The target is bacteriophage N4 adsorption protein B, from Pirellulales.

Target sequence: MQFGMYLVDNGLLSTQAFYKALKLQMRSRPQLGTLAIETRRLTVKQMFTILQEQCDTPQQLFGEIAIRLGYLTNEDLNQLLEEQARHMASLPDVLVEHGFLSAEVVNEQYATYRHSSRQAEPELELTNA

Starting binder sequence: MSEKEEFEELEKIFGGRMSKNELLFFLKLIRLFRKFPKNDKDVDDFEEKADKEYEKFLKKEKQ

Computed backbone of the complex, before any changes:
């Protein structure tokens, strides 16, 4: 968050482009079912059963259905949610991947940003949880 | 820390070139991100709330 605000403040990124990049960053989170298969906490068949149940109960979340059907424990779900947050793309990566800024510009500005923030109060940065 | 106190802190860091409308929008996003816990059902709720704040920001920019 604060690096993106730094870029806007220095005229390198518009507020509109920064908000687009934030939405792309949020959408970079892997789906819970995909992580569950990759980490071998669900089989592909179990995932399709959960998705089928979700179509019948669209107000229930994937993880809630998985626990109800006995495919996951609450601990499994908590670990998967933590992994999902950890695999979210960083803002610098999104800015480069989607063509908002070059890798050279982002790397130079991130170094400058870190130097400036060392001389300021603690960052109001978002925590991944 | 209250929203007013956080806004004042953001103005100290970013207040030179960003408008107050931009800073308010970013503060609203920061506070929404803090309420974005490990709960799956909050992902869609977050995006809906964030888009509403963005629409408010755009309306004020057109004034």
């Amino acid at each position: 968050m604060q690096f993106g605000m730094y870029l806007v403040d220095n005229g390198l990124l518009s507020t509109q482009a920064f908000y687009k990049a934030l939405k792309l960053q949020m959408r970079s989170r892997p789906q819970l079912g995909t992580l569950a298969i990759e980490t071998r906490r669900l089989t592909v068949k179990q995932m399709f059963t959960i998705l089928q149940e979700q179509c019948d109960t669209p107000q229930q979340l994937f993880g809630e259905i998985a626990i109800r059907l006995g495919y996951l424990t609450n601990e499994d779900l908590n670990q998967l949610l933590e992994e999902q947050a950890r695999h979210m793309a960083s803002l610098p990566d999104v800015l480069v991947e989607h063509g908002f800024l070059s890798a050279e510009v982002v790397n130079e500005q991130y170094a400058t940003y870190r130097h400036s923030s060392r001389q300021a109060e603690p960052e109001l940065e978002l925590t991944n949880a | 820390m209250s929203e007013k106190e956080e806004f004042e802190e953001l103005e100290k860091i970013f207040g030179g070139r960003m408008s107050k409308n931009e800073l308010l929008f970013f503060l609203k996003l920061i506070r929404l991100f803090r309420k974005f816990p490990k709960n799956d059902k909050d992902v869609d709720d977050f995006e809906e709330k964030a888009d509403k704040e963005y629409e408010k920001f755009l309306k004020k920019e057109k004034q």

All structures and binding effects here are predicted by computer, not measured in a laboratory.

The first trial, M18Y/E22A, is predicted to make the binder far inferior to the parent sequence, the best design so far. Binder Met18 lies against target Met5, Val8 and Asp9, whereas tyrosine loses Met5 and hydrogen-bonds to the Asp9 backbone. Alanine at binder position 22 gives up a hydrogen bond to target Thr15. Either loss could be responsible, and the parent sequence stays.

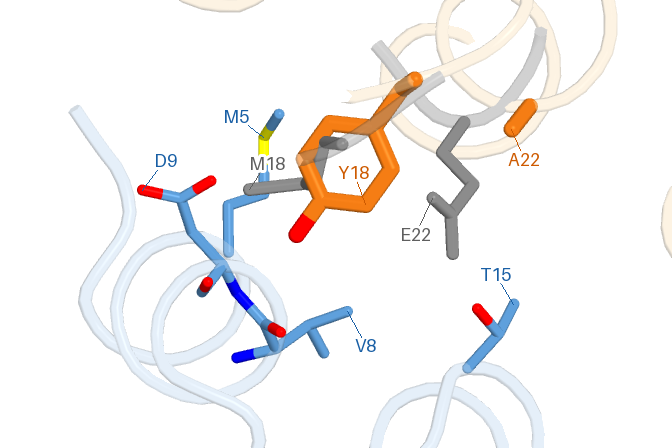
M18Y/E22A beside target Met5, Val8, Asp9 and Thr15, with old side chains gray, new ones orange and target residues blue. These views use one predicted model apiece and draw its polar contacts as dashes; the description keeps to bonds found in a majority of the models.

The M18A/R34Y variant's predicted binding falls far short of the parent sequence's. Alanine makes a backbone hydrogen bond to target Asp9 but cannot cover Met5 and Val8, while binder Tyr34 meets target Asn128. Both replacements of binder Met18 lose target Met5, suggesting that methionine's flexible, nonpolar reach matters, though neither is tested alone.

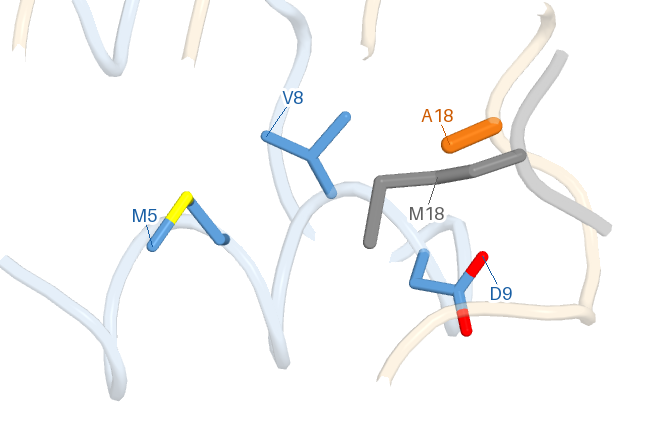
M18A beside target Met5, Val8 and Asp9.

Under L29F/F36I, modelled binding is worse. The ring at binder position 29 adds target Leu22 to its contacts, but the nearby binder Phe25 and Phe26 lose target Thr15 and Val8, respectively. Binder Ile36 keeps target Met26 and loses Arg29. The new shapes may disturb how the second helix sits.

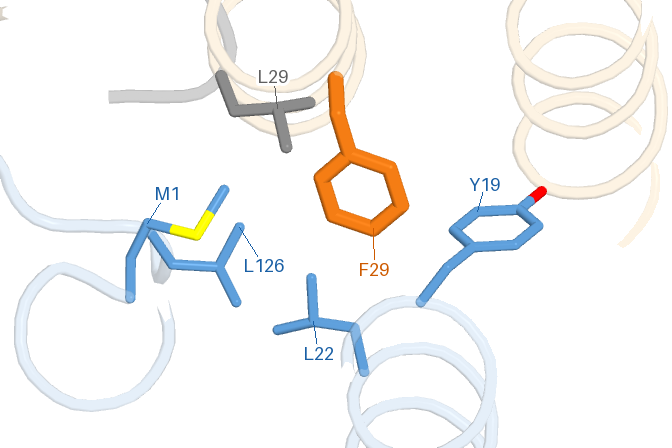
L29F among target Met1, Tyr19, Leu22 and Leu126.

If F14Y/F25E is introduced, the predicted verdict is severe impairment. In the parent sequence, Phe14 rests on target Met5, Tyr6 and Asp9, and Phe25 on target Thr15 and Tyr19. The variant cannot be placed reliably, so its contacts are unknown. Swapping an interface ring for a charge is a plausible cause.

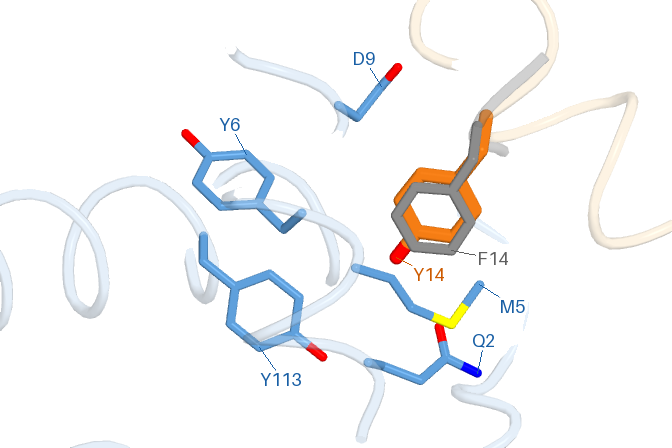
F14Y, laid onto the earlier design's pose, near target Gln2, Met5, Tyr6, Asp9 and Tyr113.

For the F14V/Y54F variant, computed affinity holds about steady. Valine only grazes target Met5 and Asp9, while binder Phe54 stays against target Gln16 and Tyr19. Neither the ring at 14 nor the hydroxyl at 54 seems essential here. A tie leaves the parent sequence unchanged.

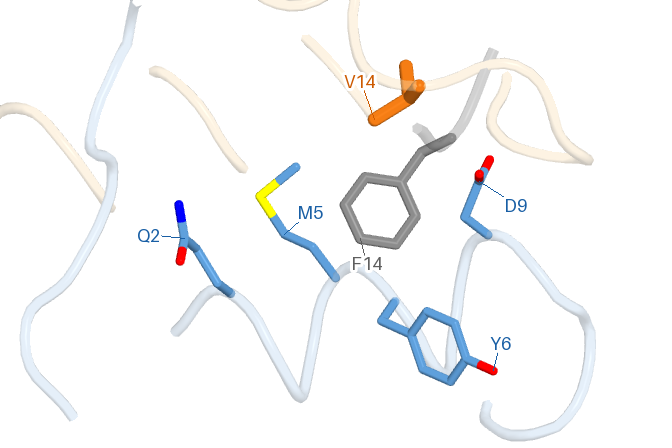
F14V near target Gln2, Met5, Tyr6 and Asp9.

In predicted binding, K41L/V43P leaves the binder roughly on par with the parent sequence. Binder position 41 lets go of target Leu61, and the new proline settles against target Arg27. The loss and gain may offset each other.

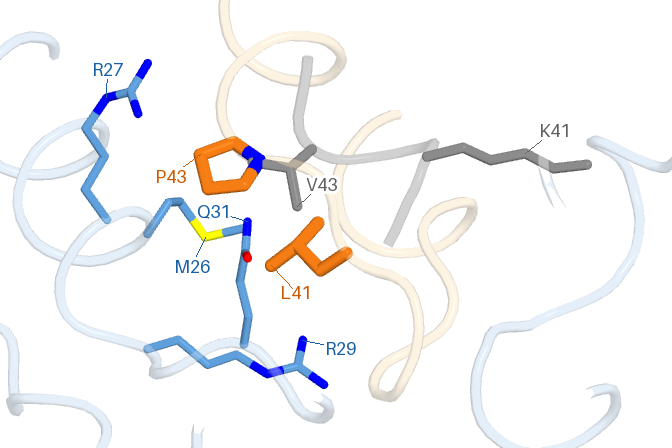
K41L/V43P near target Met26, Arg27, Arg29 and Gln31, with the old binder laid onto the new pose.

The E9K/Y54F variant's modelled binding roughly parallels the parent sequence's. Lysine removes a negative charge near target Glu121, and binder Phe54 again keeps target Gln16 and Tyr19. Relieving repulsion should help in principle, but this pair shows no clear gain and is not kept.

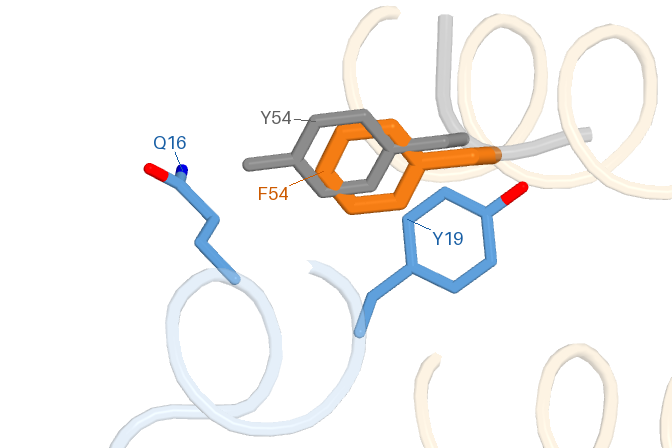
Y54F beside target Gln16 and Tyr19.

Under F36D/E47H, binding is expected to be worse. Aspartate abandons the ring's contacts with target Met26 and Arg29. Histidine touches target Lys23, Met26 and Arg27 but lacks glutamate's salt bridge to Arg27. Lost nonpolar cover and lost charge pairing could both contribute.

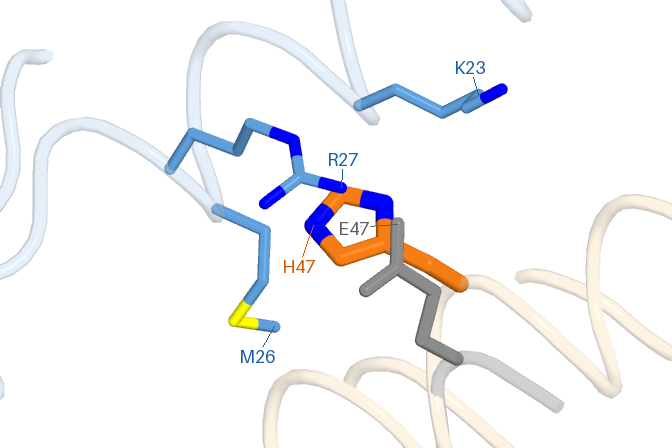
E47H beside target Lys23, Met26 and Arg27.

If E9K/K41A is introduced, the computed verdict is improvement. Binder Lys9 finds no lasting partner but removes the like charge near target Glu121. Binder position 41 trades contact with target Leu61 for a backbone hydrogen bond to target Arg29. Since E9K brings no clear gain alongside Y54F, the alanine or the combination may be what helps. Both edits enter the parent sequence.

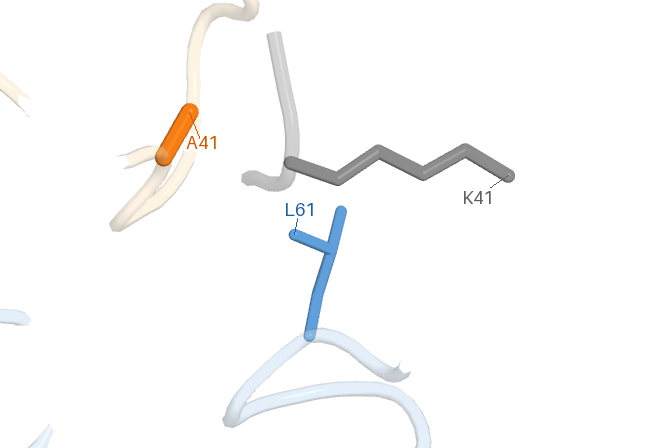
K41A near target Leu61.

For the F36H/D44E variant, predicted affinity declines. Histidine leaves target Met26 and Arg29 and merely brushes Leu81. Binder Asp44 forms a salt bridge with target Arg27 that the longer glutamate fails to keep, suggesting that geometry matters as well as charge.

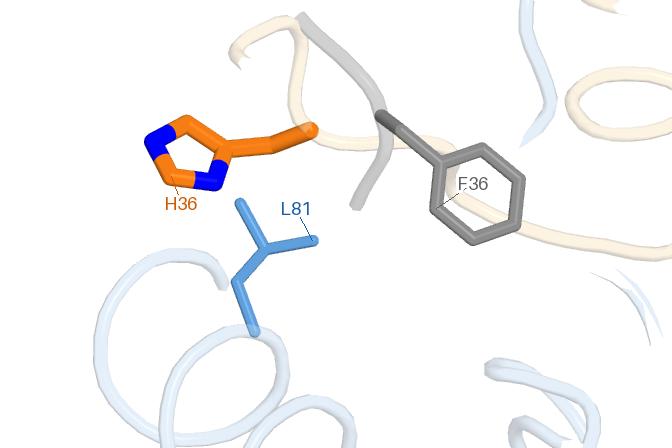
F36H near target Leu81, with the old binder laid onto the new pose.

E22D/R34Y is expected to leave binding about level with the parent sequence. The shorter acid at binder position 22 still hydrogen-bonds to target Thr15, and neither arginine nor tyrosine at 34 holds a stable contact. Little changes at the interface, and neither edit is kept.

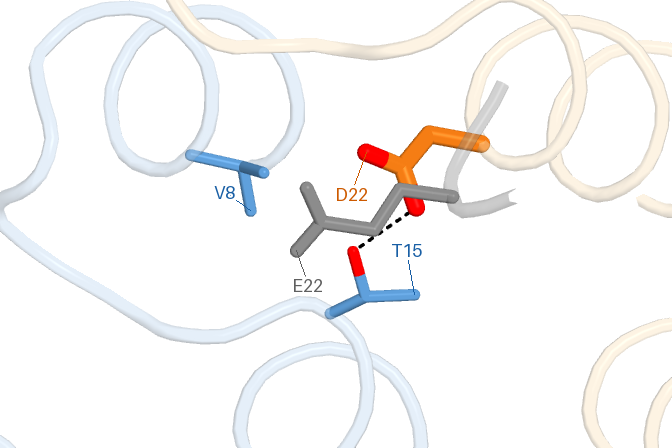
E22D beside target Val8 and Thr15.

The I13V/R17L variant's computed binding roughly matches the parent sequence's. Valine reaches target Leu124, while leucine keeps arginine's contact with target Asp9 and adds backbone hydrogen bonds to it. The contacts do not explain why these additions bring no gain.

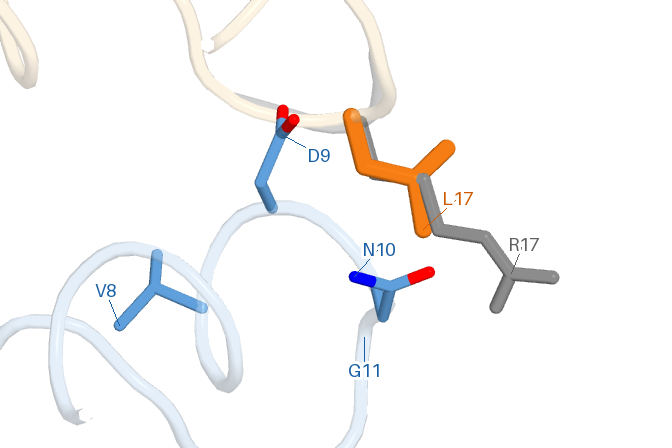
R17L beside target Val8, Asp9, Asn10 and Gly11.

Under P37M/N39T, predicted binding is better. Binder Pro37 hardly reaches target Arg29, whereas methionine spreads across target Met26, Ala85 and Met88. Nearby, binder Phe33 gains target Gln25 and Met88. Threonine preserves asparagine's contacts with target Arg29 and Leu61. Filling the nonpolar patch is the likelier explanation, although the edits are not separated. Both are carried forward.

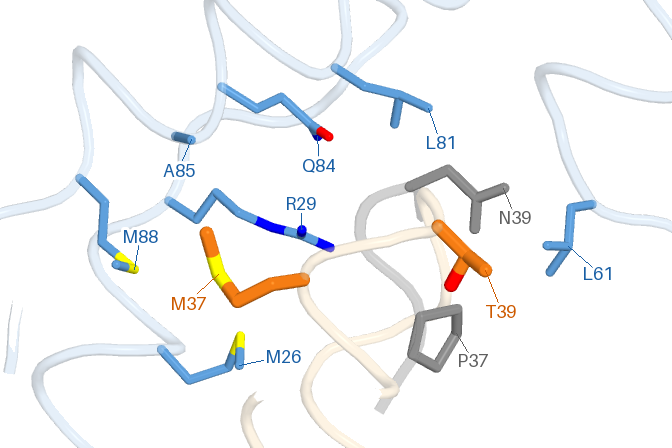
P37M/N39T among target Met26, Arg29, Leu61, Ala85 and Met88.

If L10Q/A50M is introduced, the prediction is impaired binding. Polar glutamine loosens leucine's contact with target Met5. Binder Met50 reaches target Tyr19, Lys23 and Met26, but binder Leu29, Phe46 and Met37 lose those same residues, respectively. The larger side chain may simply displace its neighbors.

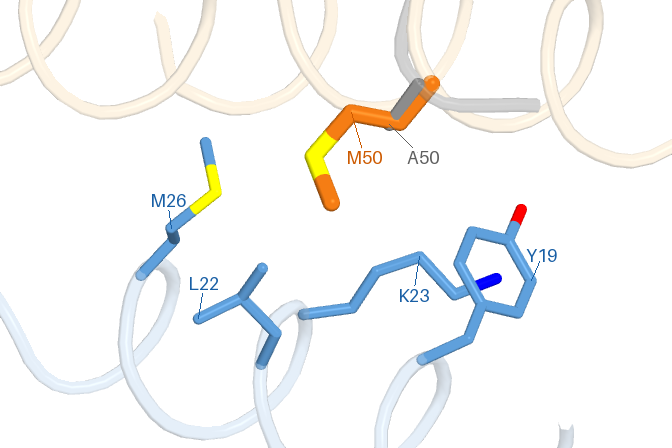
A50M beside target Tyr19, Leu22, Lys23 and Met26.

For the F26L/F36H variant, modelled affinity improves. Leucine retains phenylalanine's contacts with target Met5, Val8, Thr15 and Phe18. Histidine stays on target Met26 and hydrogen-bonds to Arg29 through its side chain, while binder Gly15 and Arg17 gain backbone hydrogen bonds to target Asp9. The smaller leucine may let that loop settle. F36H also appears in a losing pair, so its effect may depend on its surroundings, or its partner edits may decide both results. Both edits join the parent sequence.

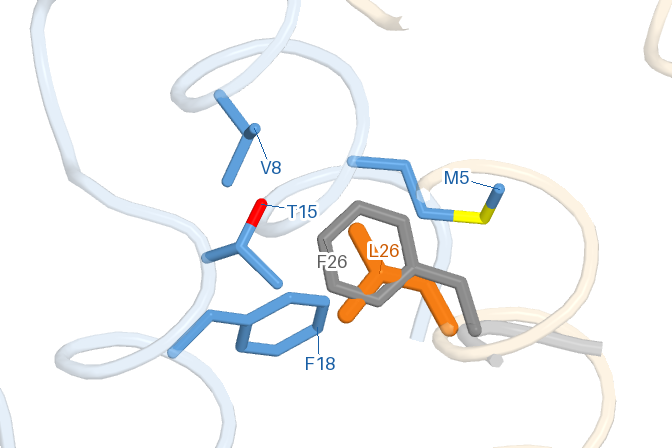
F26L among target Met5, Val8, Thr15 and Phe18.

In computed binding, H36I/D40M makes the binder inferior to the parent sequence. Isoleucine keeps target Met26 but can hydrogen-bond to Arg29 only through its backbone. Methionine touches target Leu61, Gly63, Glu64 and Leu77, yet cannot reproduce aspartate's side-chain hydrogen bonds to the backbone of target Phe62 and Gly63. Broader contact and a new backbone bond apparently do not repay these polar losses.

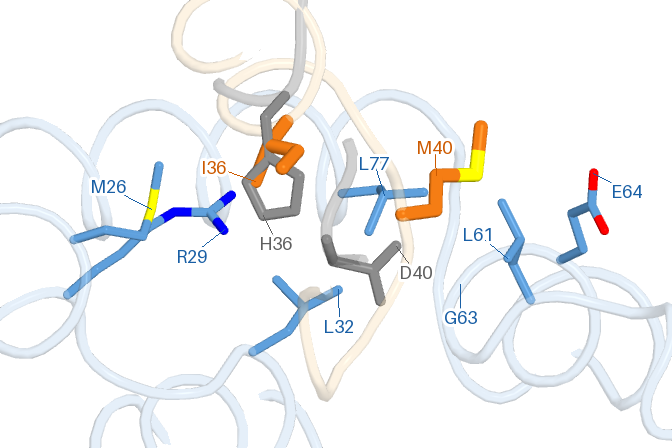
H36I/D40M among target Met26, Arg29, Leu32, Leu61, Gly63, Glu64 and Leu77.

The M1Q/F57V variant is predicted to underperform the parent sequence. The binder's Met1 only skims target Glu123, and glutamine finds no steady partner. Valine loses the contact that binder Phe57 makes with target Thr15, probably the greater cost. Binder Gly15 and Gly16 also lose their hydrogen bonds to target Asp9.

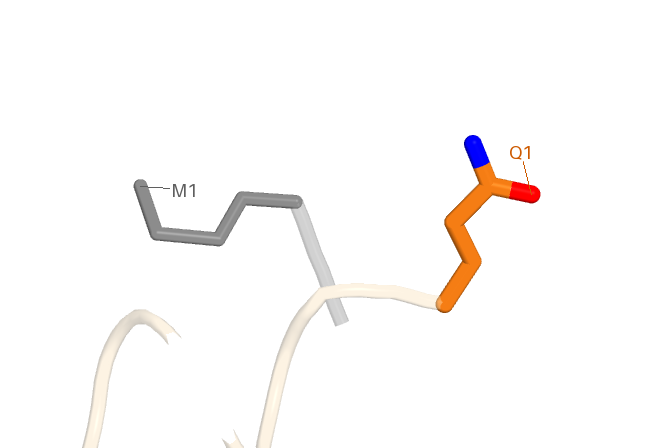
M1Q, with the old binder laid onto the new pose and no target residue close enough to draw.

The best design overall carries E9K/F26L/F36H/P37M/N39T/K41A and is predicted to bind far better than the starting binder, with a confidently modelled interface.

Final binder sequence: MSEKEEFEKLEKIFGGRMSKNELLFLLKLIRLFRKHMKTDADVDDFEEKADKEYEKFLKKEKQ

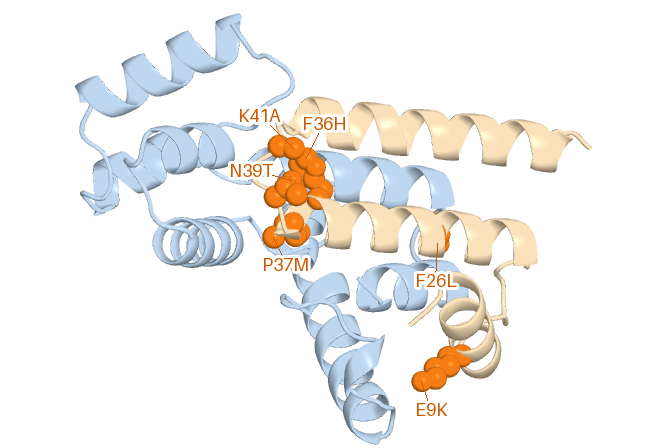
The final complex, with the target pale blue, the binder pale orange and side chains that differ from the start as orange spheres.

Against this target, the predictions favor a nonpolar binder face that fits without crowding. Binder Leu10, Met18 and Leu26 cover the patch around target Met5 and Val8, while rings at binder positions 25, 54 and 57 cover target Thr15, Gln16 and Tyr19. Binder Leu29, Phe33 and a long, flexible Met37 extend that face across target Leu22, Met26 and Met88.

Around it, they favor well-placed polar groups on the binder: an acid at 22 for target Thr15, histidine at 36 for target Arg29 in the final setting, aspartate at 40 for the target backbone, and Asp44 and Glu47 for target Arg27. Binder Lys9, which pairs with target Glu121 in the final model, is favored together with a small Ala41.

Because the edits come in pairs, the warnings are tentative. The predictions argue against replacing binder Met18, putting polar side chains at 10 or 25, shrinking Phe57, adding bulk at 29 or 50, placing isoleucine or aspartate at 36, and trading a salt bridge or side-chain hydrogen bond merely for more contact.